Designing an antibody Fv against the thioesterase YigI

The site on YigI, a medium/long-chain acyl-CoA thioesterase from Pseudomonadota, poses a mixed chemical problem. Its strands and loops present prolines, a leucine and aromatic rings among arginines and acidic residues. A binder has to cover the nonpolar patches while accommodating charges of both signs. All structures and binding outcomes described here are computed, and none has been measured.

Target sequence: MVRASFAKQGMLQAIGARLVSIEPGQCRIDLPYSDAVSQQQGFFHGGAIGAIGDVAAGYAAYSLMPQGSEVLTVEYKINLVKAARPPLLLAEAQVLRAGRTLTVCRSEVFRVEGSDRELCAVLQATMMRVEPAVR

Starting Fv, with heavy and light variable domains: VH: EVQLVESGGGLVQPGGSLRLSCAASGFTLSNYQIHWVRKAPGKGLEWVARIYSYDGSTRYADSVKGRFTISADTSKNTAYLQMNSLRAEDTAVYYCSRDRGGEAGALEYWGQGTLVTVSS VL: DIQMTQSPSSLSASVGDRVTITCRASQDIYKFLAWYQEKPGKAPKLLIYSADSLASGVPSRFSGSRSGTDFTLTISSLQPEDFATYYCQQGFGTPWTFGQGTKVEIK

Predicted structure:
Amino acid sequence: MVRASFAKQGMLQAIGARLVSIEPGQCRIDLPYSDAVSQQQGFFHGGAIGAIGDVAAGYAAYSLMPQGSEVLTVEYKINLVKAARPPLLLAEAQVLRAGRTLTVCRSEVFRVEGSDRELCAVLQATMMRVEPAVR
Amino acid sequence: EVQLVESGGGLVQPGGSLRLSCAASGFTLSNYQIHWVRKAPGKGLEWVARIYSYDGSTRYADSVKGRFTISADTSKNTAYLQMNSLRAEDTAVYYCSRDRGGEAGALEYWGQGTLVTVSS
Amino acid sequence: DIQMTQSPSSLSASVGDRVTITCRASQDIYKFLAWYQEKPGKAPKLLIYSADSLASGVPSRFSGSRSGTDFTLTISSLQPEDFATYYCQQGFGTPWTFGQGTKVEIK
């Protein structure tokens, strides 16, 4: 279900992001470096970092919602705490608190090089559950 | 046109030192990783070291760690490999190479190589 | 360290043959696998990057593929100028590592 939804994420498909894992209240998305996500100094663009962090948080929240729900990001704050260098970013999101309407998540985005990983960004995000339109 | 020109190779006794230079043209050194790769007689390619001159971060192969130092002078658009405590097994052609511009993991441009011979 | 096991160490083939060379990584390296051609007295030349992307100026008879940690270089129709030693190389983690090489000889 989440994997099928992820496959329809046109932007994430275009930049080469991959759904690594999904578990109740947790989601991991990785992003191999490419020209599509570059910024002028050869790092990952801050927008790409934000995108994988946000989507991971959204799916972490979605995994706890009733079937048929949809999820929207209300807000997030990102702190870019270190330059995100190639080769790979890994976003790890987890739910901090799941309410009826609002779910609060944390995403951490790491640079991964072999067995080394290094924190590059931290997000706190608020996700809203939306009921699908009745037809 | 991207070019890399190595210099500084030669004959040196075991325990000696040598400094290789890699003069870059056609690109700004600080925007790319510079790597040293060597090929010993009768052996395959071996990665030696890299520098990312934007932040000065370096990495080394275990075989050279503590003996070799990679550096860059962005004002001269030149990278260097300082080789100390040289051993016979360090005998090789040394190539300077530039990565593919952030595509992580591939070396697109190579110099002609400079021969280092470590012999009594 | 990430080990790259390349096979075969040498092969003989005729002009026009389909040639395949394989490389296995000791752990997941994602797409960060490159193939190089080396000829005597010359620097290595990049053929394939990111497992399956053809480098600029490289003939289309060269291709790369990935299945998990197994990678393949294919020459669809071997030409006389393809006499060389071929190396795979992982660029996911330092130290970057090469396979031991495959020498391609024409019968």

Numbering runs sequentially along each chain and follows no antibody scheme. At the start, heavy-chain CDR-H2 faces target F43, R85, R111 and E113, and CDR-H3 lies by target P86 and P87. Light-chain CDR-L1 and CDR-L3 cover target R18, P32, P87, L88 and G114. Each design is compared with the working design, meaning the best one so far.

Introduced into CDR-L1, light-chain Y30L gives a predicted affinity that is severely compromised. The tyrosine rests against target R18 and L88, whereas the leucine variant cannot be placed reliably on the target. Leucine keeps nonpolar bulk but gives up the flat ring and hydroxyl, so hydrophobicity alone seems insufficient here.

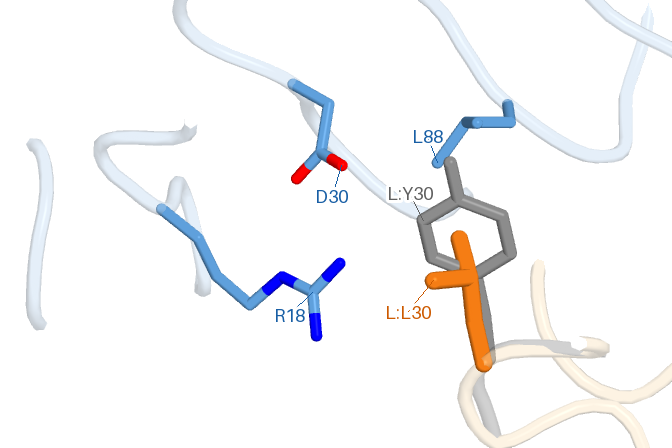
Light-chain Y30L laid onto the earlier pose near target R18, D30 and L88, with the old side chain gray, the new one orange and target residues blue. In every panel, a dashed line is a polar contact in that particular model; the text goes by what most predictions agree on, which may be fewer bonds.

The effect of light-chain T94N, in CDR-L3, is a large drop in modelled binding. The threonine only grazes target E113, and no dependable complex emerges with asparagine. So faint a contact does not explain the loss, and T94 stays.

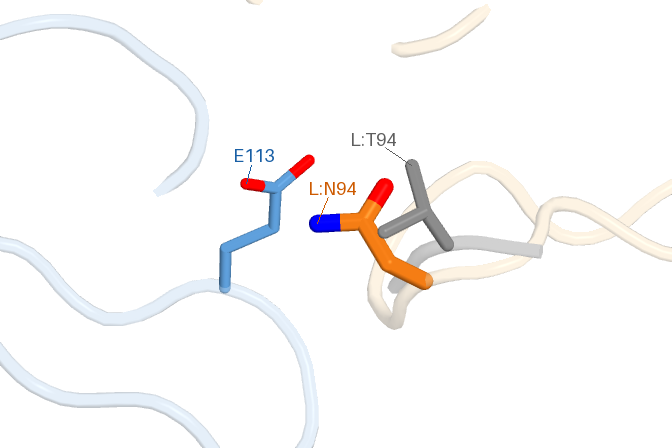
Light-chain T94N laid onto the earlier pose beside target E113.

Predicted binding after heavy-chain G102K improves. The CDR-H3 glycine just brushes target Y33 and P86, while lysine lies against target Y33 and G42. Its long methylene chain probably supplies contact surface that glycine lacks. K102 enters the working design.

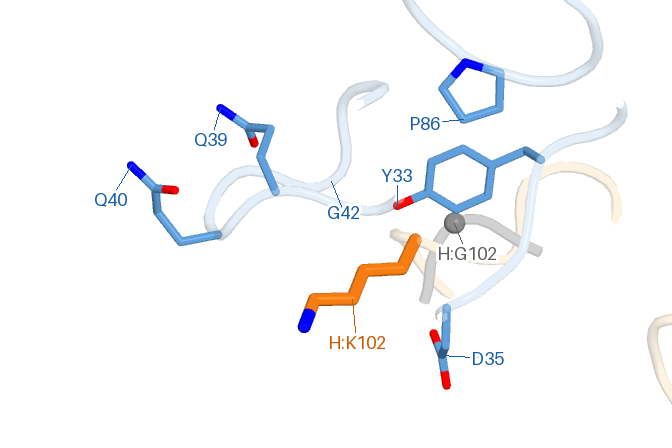
Heavy-chain G102K among target Y33, D35, Q39, Q40, G42 and P86.

With light-chain Y30W, the Fv is predicted to bind far more loosely. In the working design, the tyrosine sits against target R18, D30, P32 and L88 and hydrogen-bonds to that aspartate. Tryptophan leaves the binding geometry uncertain. Since leucine also fares badly, the position appears to need tyrosine's particular size and hydroxyl placement.

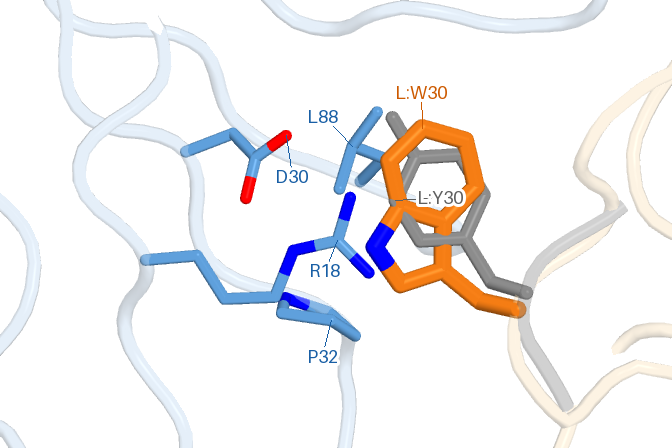
Light-chain Y30W with target R18, D30, P32 and L88.

Heavy-chain Y54R is expected to weaken binding greatly. This CDR-H2 tyrosine leans on target F43, and the arginine variant finds no convincing orientation. Losing the aromatic pairing may matter, as may adding positive charge to a loop that already faces target arginines.

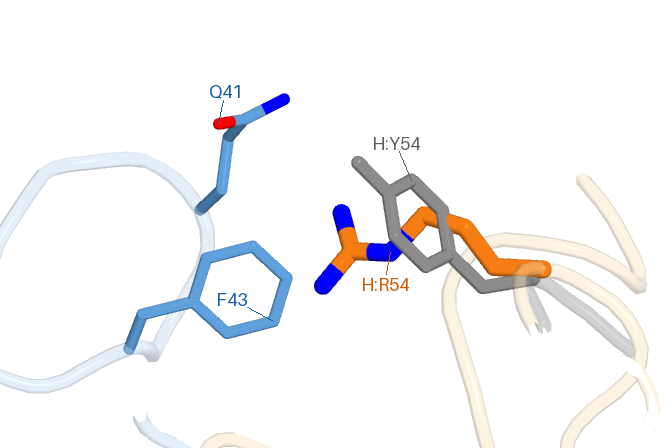
Heavy-chain Y54R laid onto the earlier pose near target Q41 and F43.

Introduced into CDR-L3, light-chain G93R gives a computed affinity that is much lower. The glycine skims target E113 and G114, and with arginine the complex is poorly defined. A nearby glutamate might seem to invite a cation, but there may be no room for one.

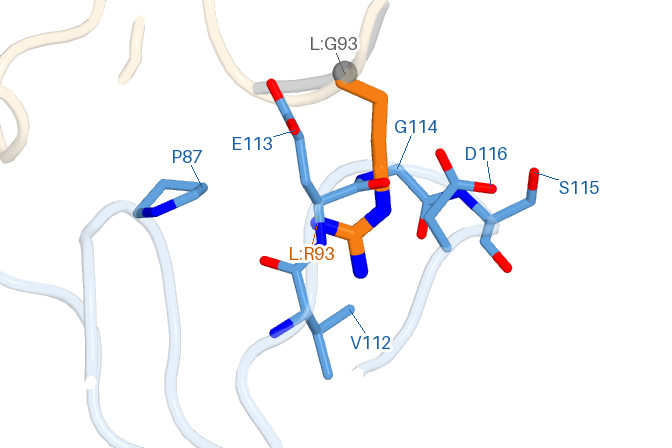
Light-chain G93R laid onto the earlier pose near target P87 and V112 through D116.

The effect of heavy-chain A104P is stronger modelled binding. Alanine contacts target P86, and proline keeps that contact while reaching target Y33. Nearby, heavy-chain K102 gains a salt bridge to target D35, and heavy-chain E103 no longer sits close to that like charge. Proline plausibly both adds nonpolar surface and holds CDR-H3 in a useful shape. P104 is carried forward.

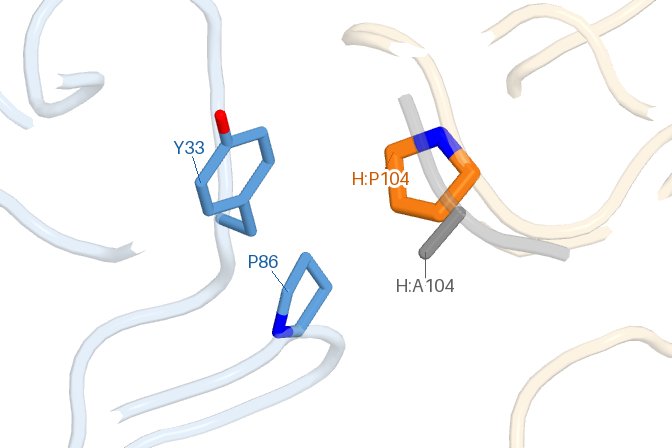
Heavy-chain A104P beside target Y33 and P86.

Predicted binding after light-chain G93Y deteriorates. Tyrosine presses against target E113 and G114, which glycine hardly reaches, and new hydrogen bonds appear elsewhere. However, light-chain F92 loses its backbone hydrogen bond to target G114, light-chain K31 loses its bond to the target Y33 backbone, and light-chain F32 leaves target P32. Heavy-chain E103 also returns toward target D35. Together with the arginine result, this suggests that bulk at position 93 disturbs how the light chain seats, so glycine stays.

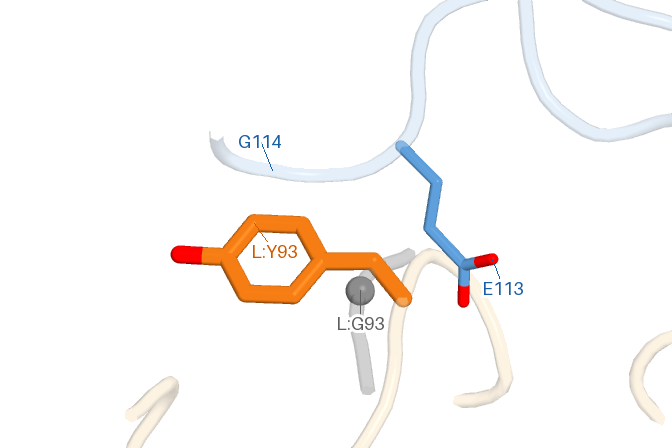
Light-chain G93Y beside target E113 and G114.

With light-chain K31P, the Fv is predicted to bind about as well as the working design. The CDR-L1 lysine hydrogen-bonds to the backbone of target Y33, while proline only brushes target P32. That bond appears dispensable, but nothing is gained and K31 is retained.

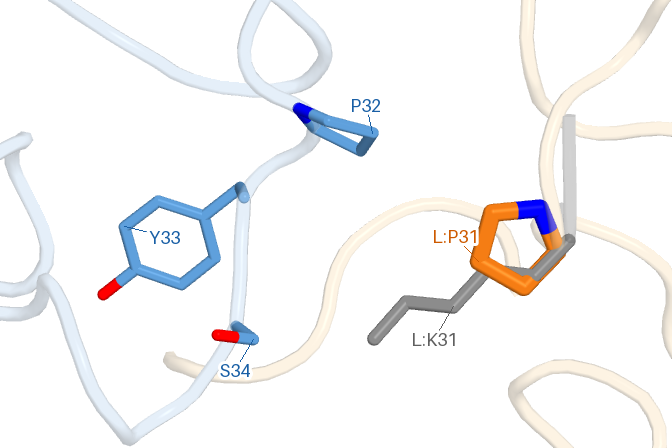
Light-chain K31P near target P32, Y33 and S34.

Heavy-chain Q33E/S57D/E108D is expected to improve binding. In CDR-H1, glutamine has no lasting target contact, while E33 forms a salt bridge with target R85. In CDR-H2, D57 turns the serine's hydrogen bond to that arginine into a salt bridge, though it lies near target E113. Position 108 in CDR-H3 has no stable contact either way. Meanwhile, heavy-chain D55 and K102 lose their salt bridges, and heavy-chain Y54 leaves target F43, so that aromatic pairing is not indispensable. Acidic partners around target R85 are a plausible source of the gain, but no single replacement can be credited. All three join the working design.

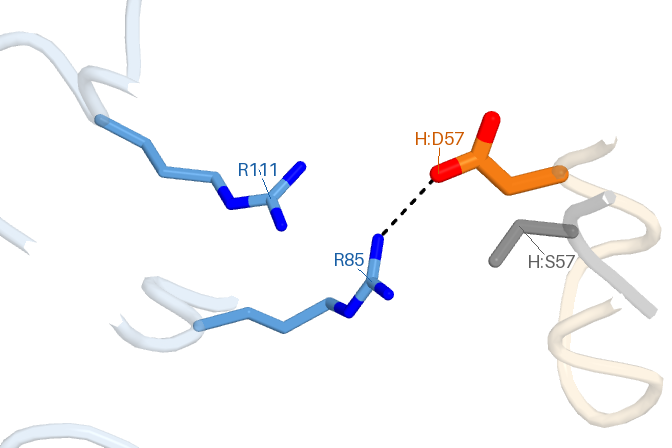
Heavy-chain S57D with target R85 and R111.

Introduced into this updated Fv, light-chain K31P gives a predicted affinity that is conserved. Proline again trades the hydrogen bond to target Y33 for a glancing contact with target P32, and heavy-chain R59 now pairs with target E113. The tolerance holds in both backgrounds, and the working design keeps lysine.

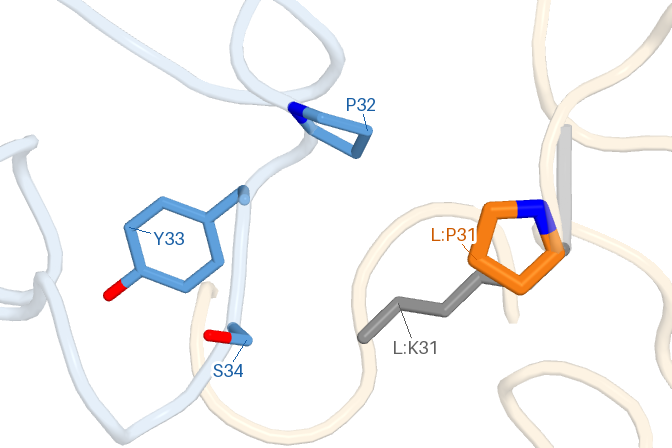
Light-chain K31P in the updated Fv, near target P32, Y33 and S34.

Light-chain S53N leaves modelled target engagement comparable to that of the working design. Neither serine nor asparagine at this CDR-L2 position makes a persistent contact, which fits the neutral result. Serine remains.

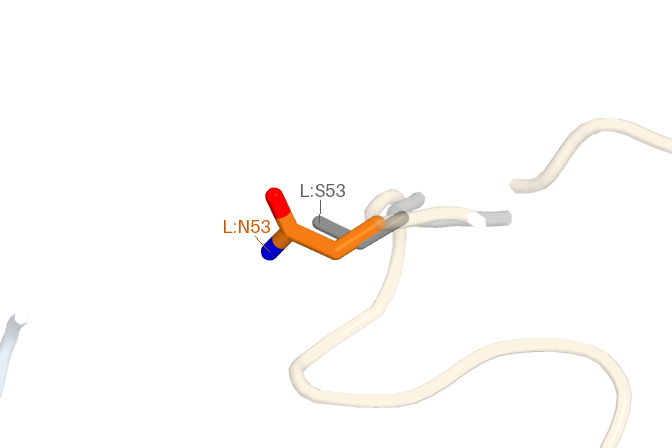
Light-chain S53N, with no target residue close enough to be drawn.

Predicted binding after light-chain Y30R/F32M/G93Y deteriorates sharply. The variant has no trustworthy placement. It removes the tyrosine that bonds to target D30 and the phenylalanine that covers target P32 and P87, while adding bulk beside target G114. G93Y is already unfavorable alone, but the share of each replacement is unknown.

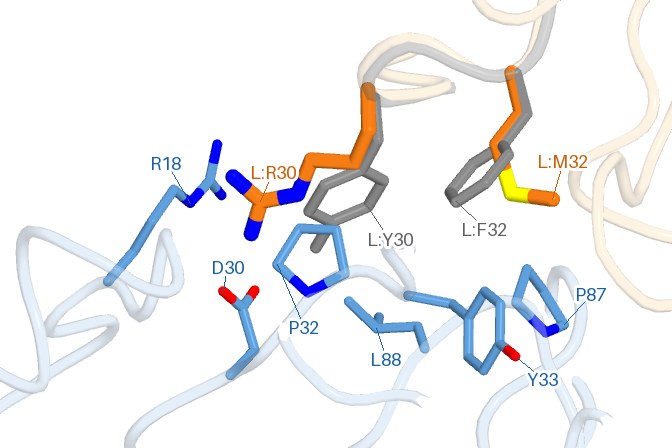
Light-chain Y30R/F32M laid onto the earlier pose near target R18, D30, P32, Y33, P87 and L88.

With heavy-chain R50K/Y52K/G101K, the Fv is predicted to bind more loosely. In CDR-H2, K50 preserves the salt bridge to target E113, while K52 exchanges the tyrosine's contact with target R85 for a hydrogen bond to the target Q41 backbone. In CDR-H3, K101 is as marginal a contact as the glycine. Heavy-chain E33 loses its salt bridge to target R85, although heavy-chain D55 and R59 gain bridges. The lost ring and extra positive charge near target R85 may outweigh those gains, but the replacements are not separated.

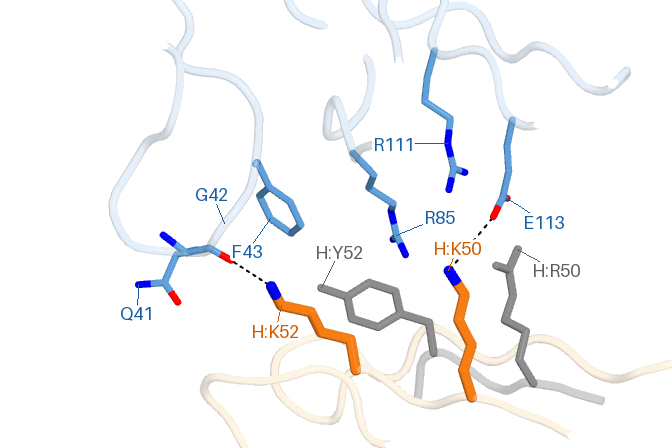
Heavy-chain R50K/Y52K among target Q41, G42, F43, R85, R111 and E113.

Heavy-chain Y52V/D55E with light-chain Y30R is expected to weaken binding greatly. V52 still contacts target R85, and E55 forms a salt bridge with it where aspartate scarcely reaches. Light-chain R30 pairs with target D30, but gives up target L88 and sits beside the like charge of target R18. Further salt bridges appear elsewhere, so more ion pairs need not mean a better prediction. Losing the tyrosines is a plausible cause, though neither loss is isolated here.

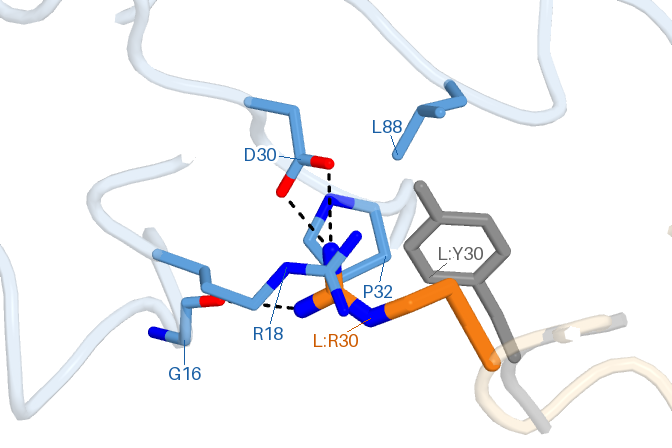
Light-chain Y30R among target G16, R18, D30, P32 and L88.

Introduced into CDR-H3, heavy-chain E103K gives a computed affinity that is essentially unchanged. Neither side chain holds a target contact in this background, which probably explains why even a charge reversal is tolerated. E103 stays.

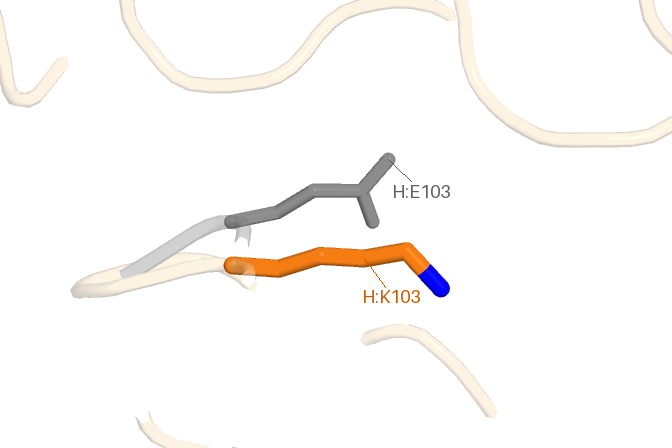
Heavy-chain E103K, with no target residue near enough to be shown.

The effect of heavy-chain Y52Q with light-chain Y30D/F92Y is a steep fall in modelled binding. No reliable complex is obtained. Glutamine removes the ring against target R85, and aspartate puts negative charge where tyrosine bonds to target D30. The added hydroxyl at light-chain 92 alters a ring that lies against target P87, L88 and G114. Any of these could contribute.

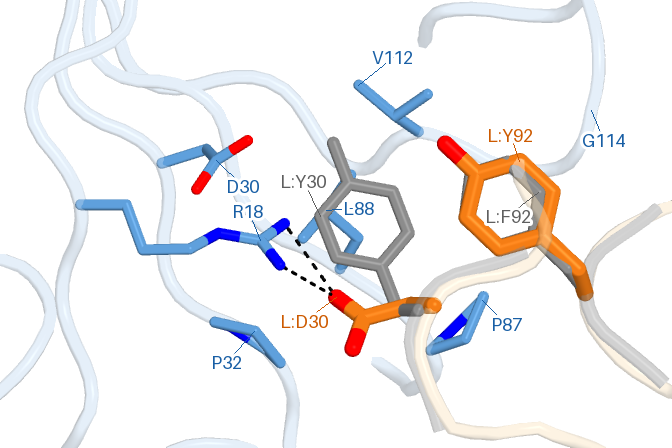
Light-chain Y30D/F92Y near target R18, D30, P32, P87, L88, V112 and G114.

The best design overall carries heavy-chain Q33E/S57D/G102K/A104P/E108D and the original light chain. It is predicted to bind far better than the starting Fv, with a confidently modelled interface.

Final sequence: VH: EVQLVESGGGLVQPGGSLRLSCAASGFTLSNYEIHWVRKAPGKGLEWVARIYSYDGDTRYADSVKGRFTISADTSKNTAYLQMNSLRAEDTAVYYCSRDRGKEPGALDYWGQGTLVTVSS VL: DIQMTQSPSSLSASVGDRVTITCRASQDIYKFLAWYQEKPGKAPKLLIYSADSLASGVPSRFSGSRSGTDFTLTISSLQPEDFATYYCQQGFGTPWTFGQGTKVEIK

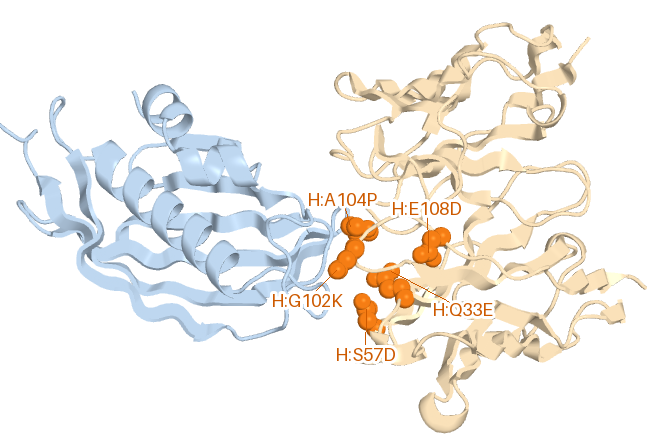
The final complex, with the target pale blue, the binder pale orange and side chains that differ from the start shown as orange spheres.

On the light chain, the predictions favor aromatic cover for target P32, P87 and L88, supplied by Y30, F32 and F92. Light-chain Y30 has the clearest support, with its ring beside target R18 and its hydrogen bond to target D30. Light-chain D28 also pairs with target R18 in the final model. Light-chain G93 and T94 are best kept, next to the backbone bond between light-chain F92 and target G114.

On the heavy chain, the predictions favor acidic E33 and D57, tested only as part of a group, around target R85, with Y52 against that arginine and a cation at position 50 for target E113. In CDR-H3 they favor proline at 104, against target Y33 and P86, and lysine at 102, although the lysine's contacts do not persist in the final model. They argue against replacing light-chain Y30, enlarging light-chain G93 or adding positive charge to CDR-H2, especially at the cost of well-fitted rings.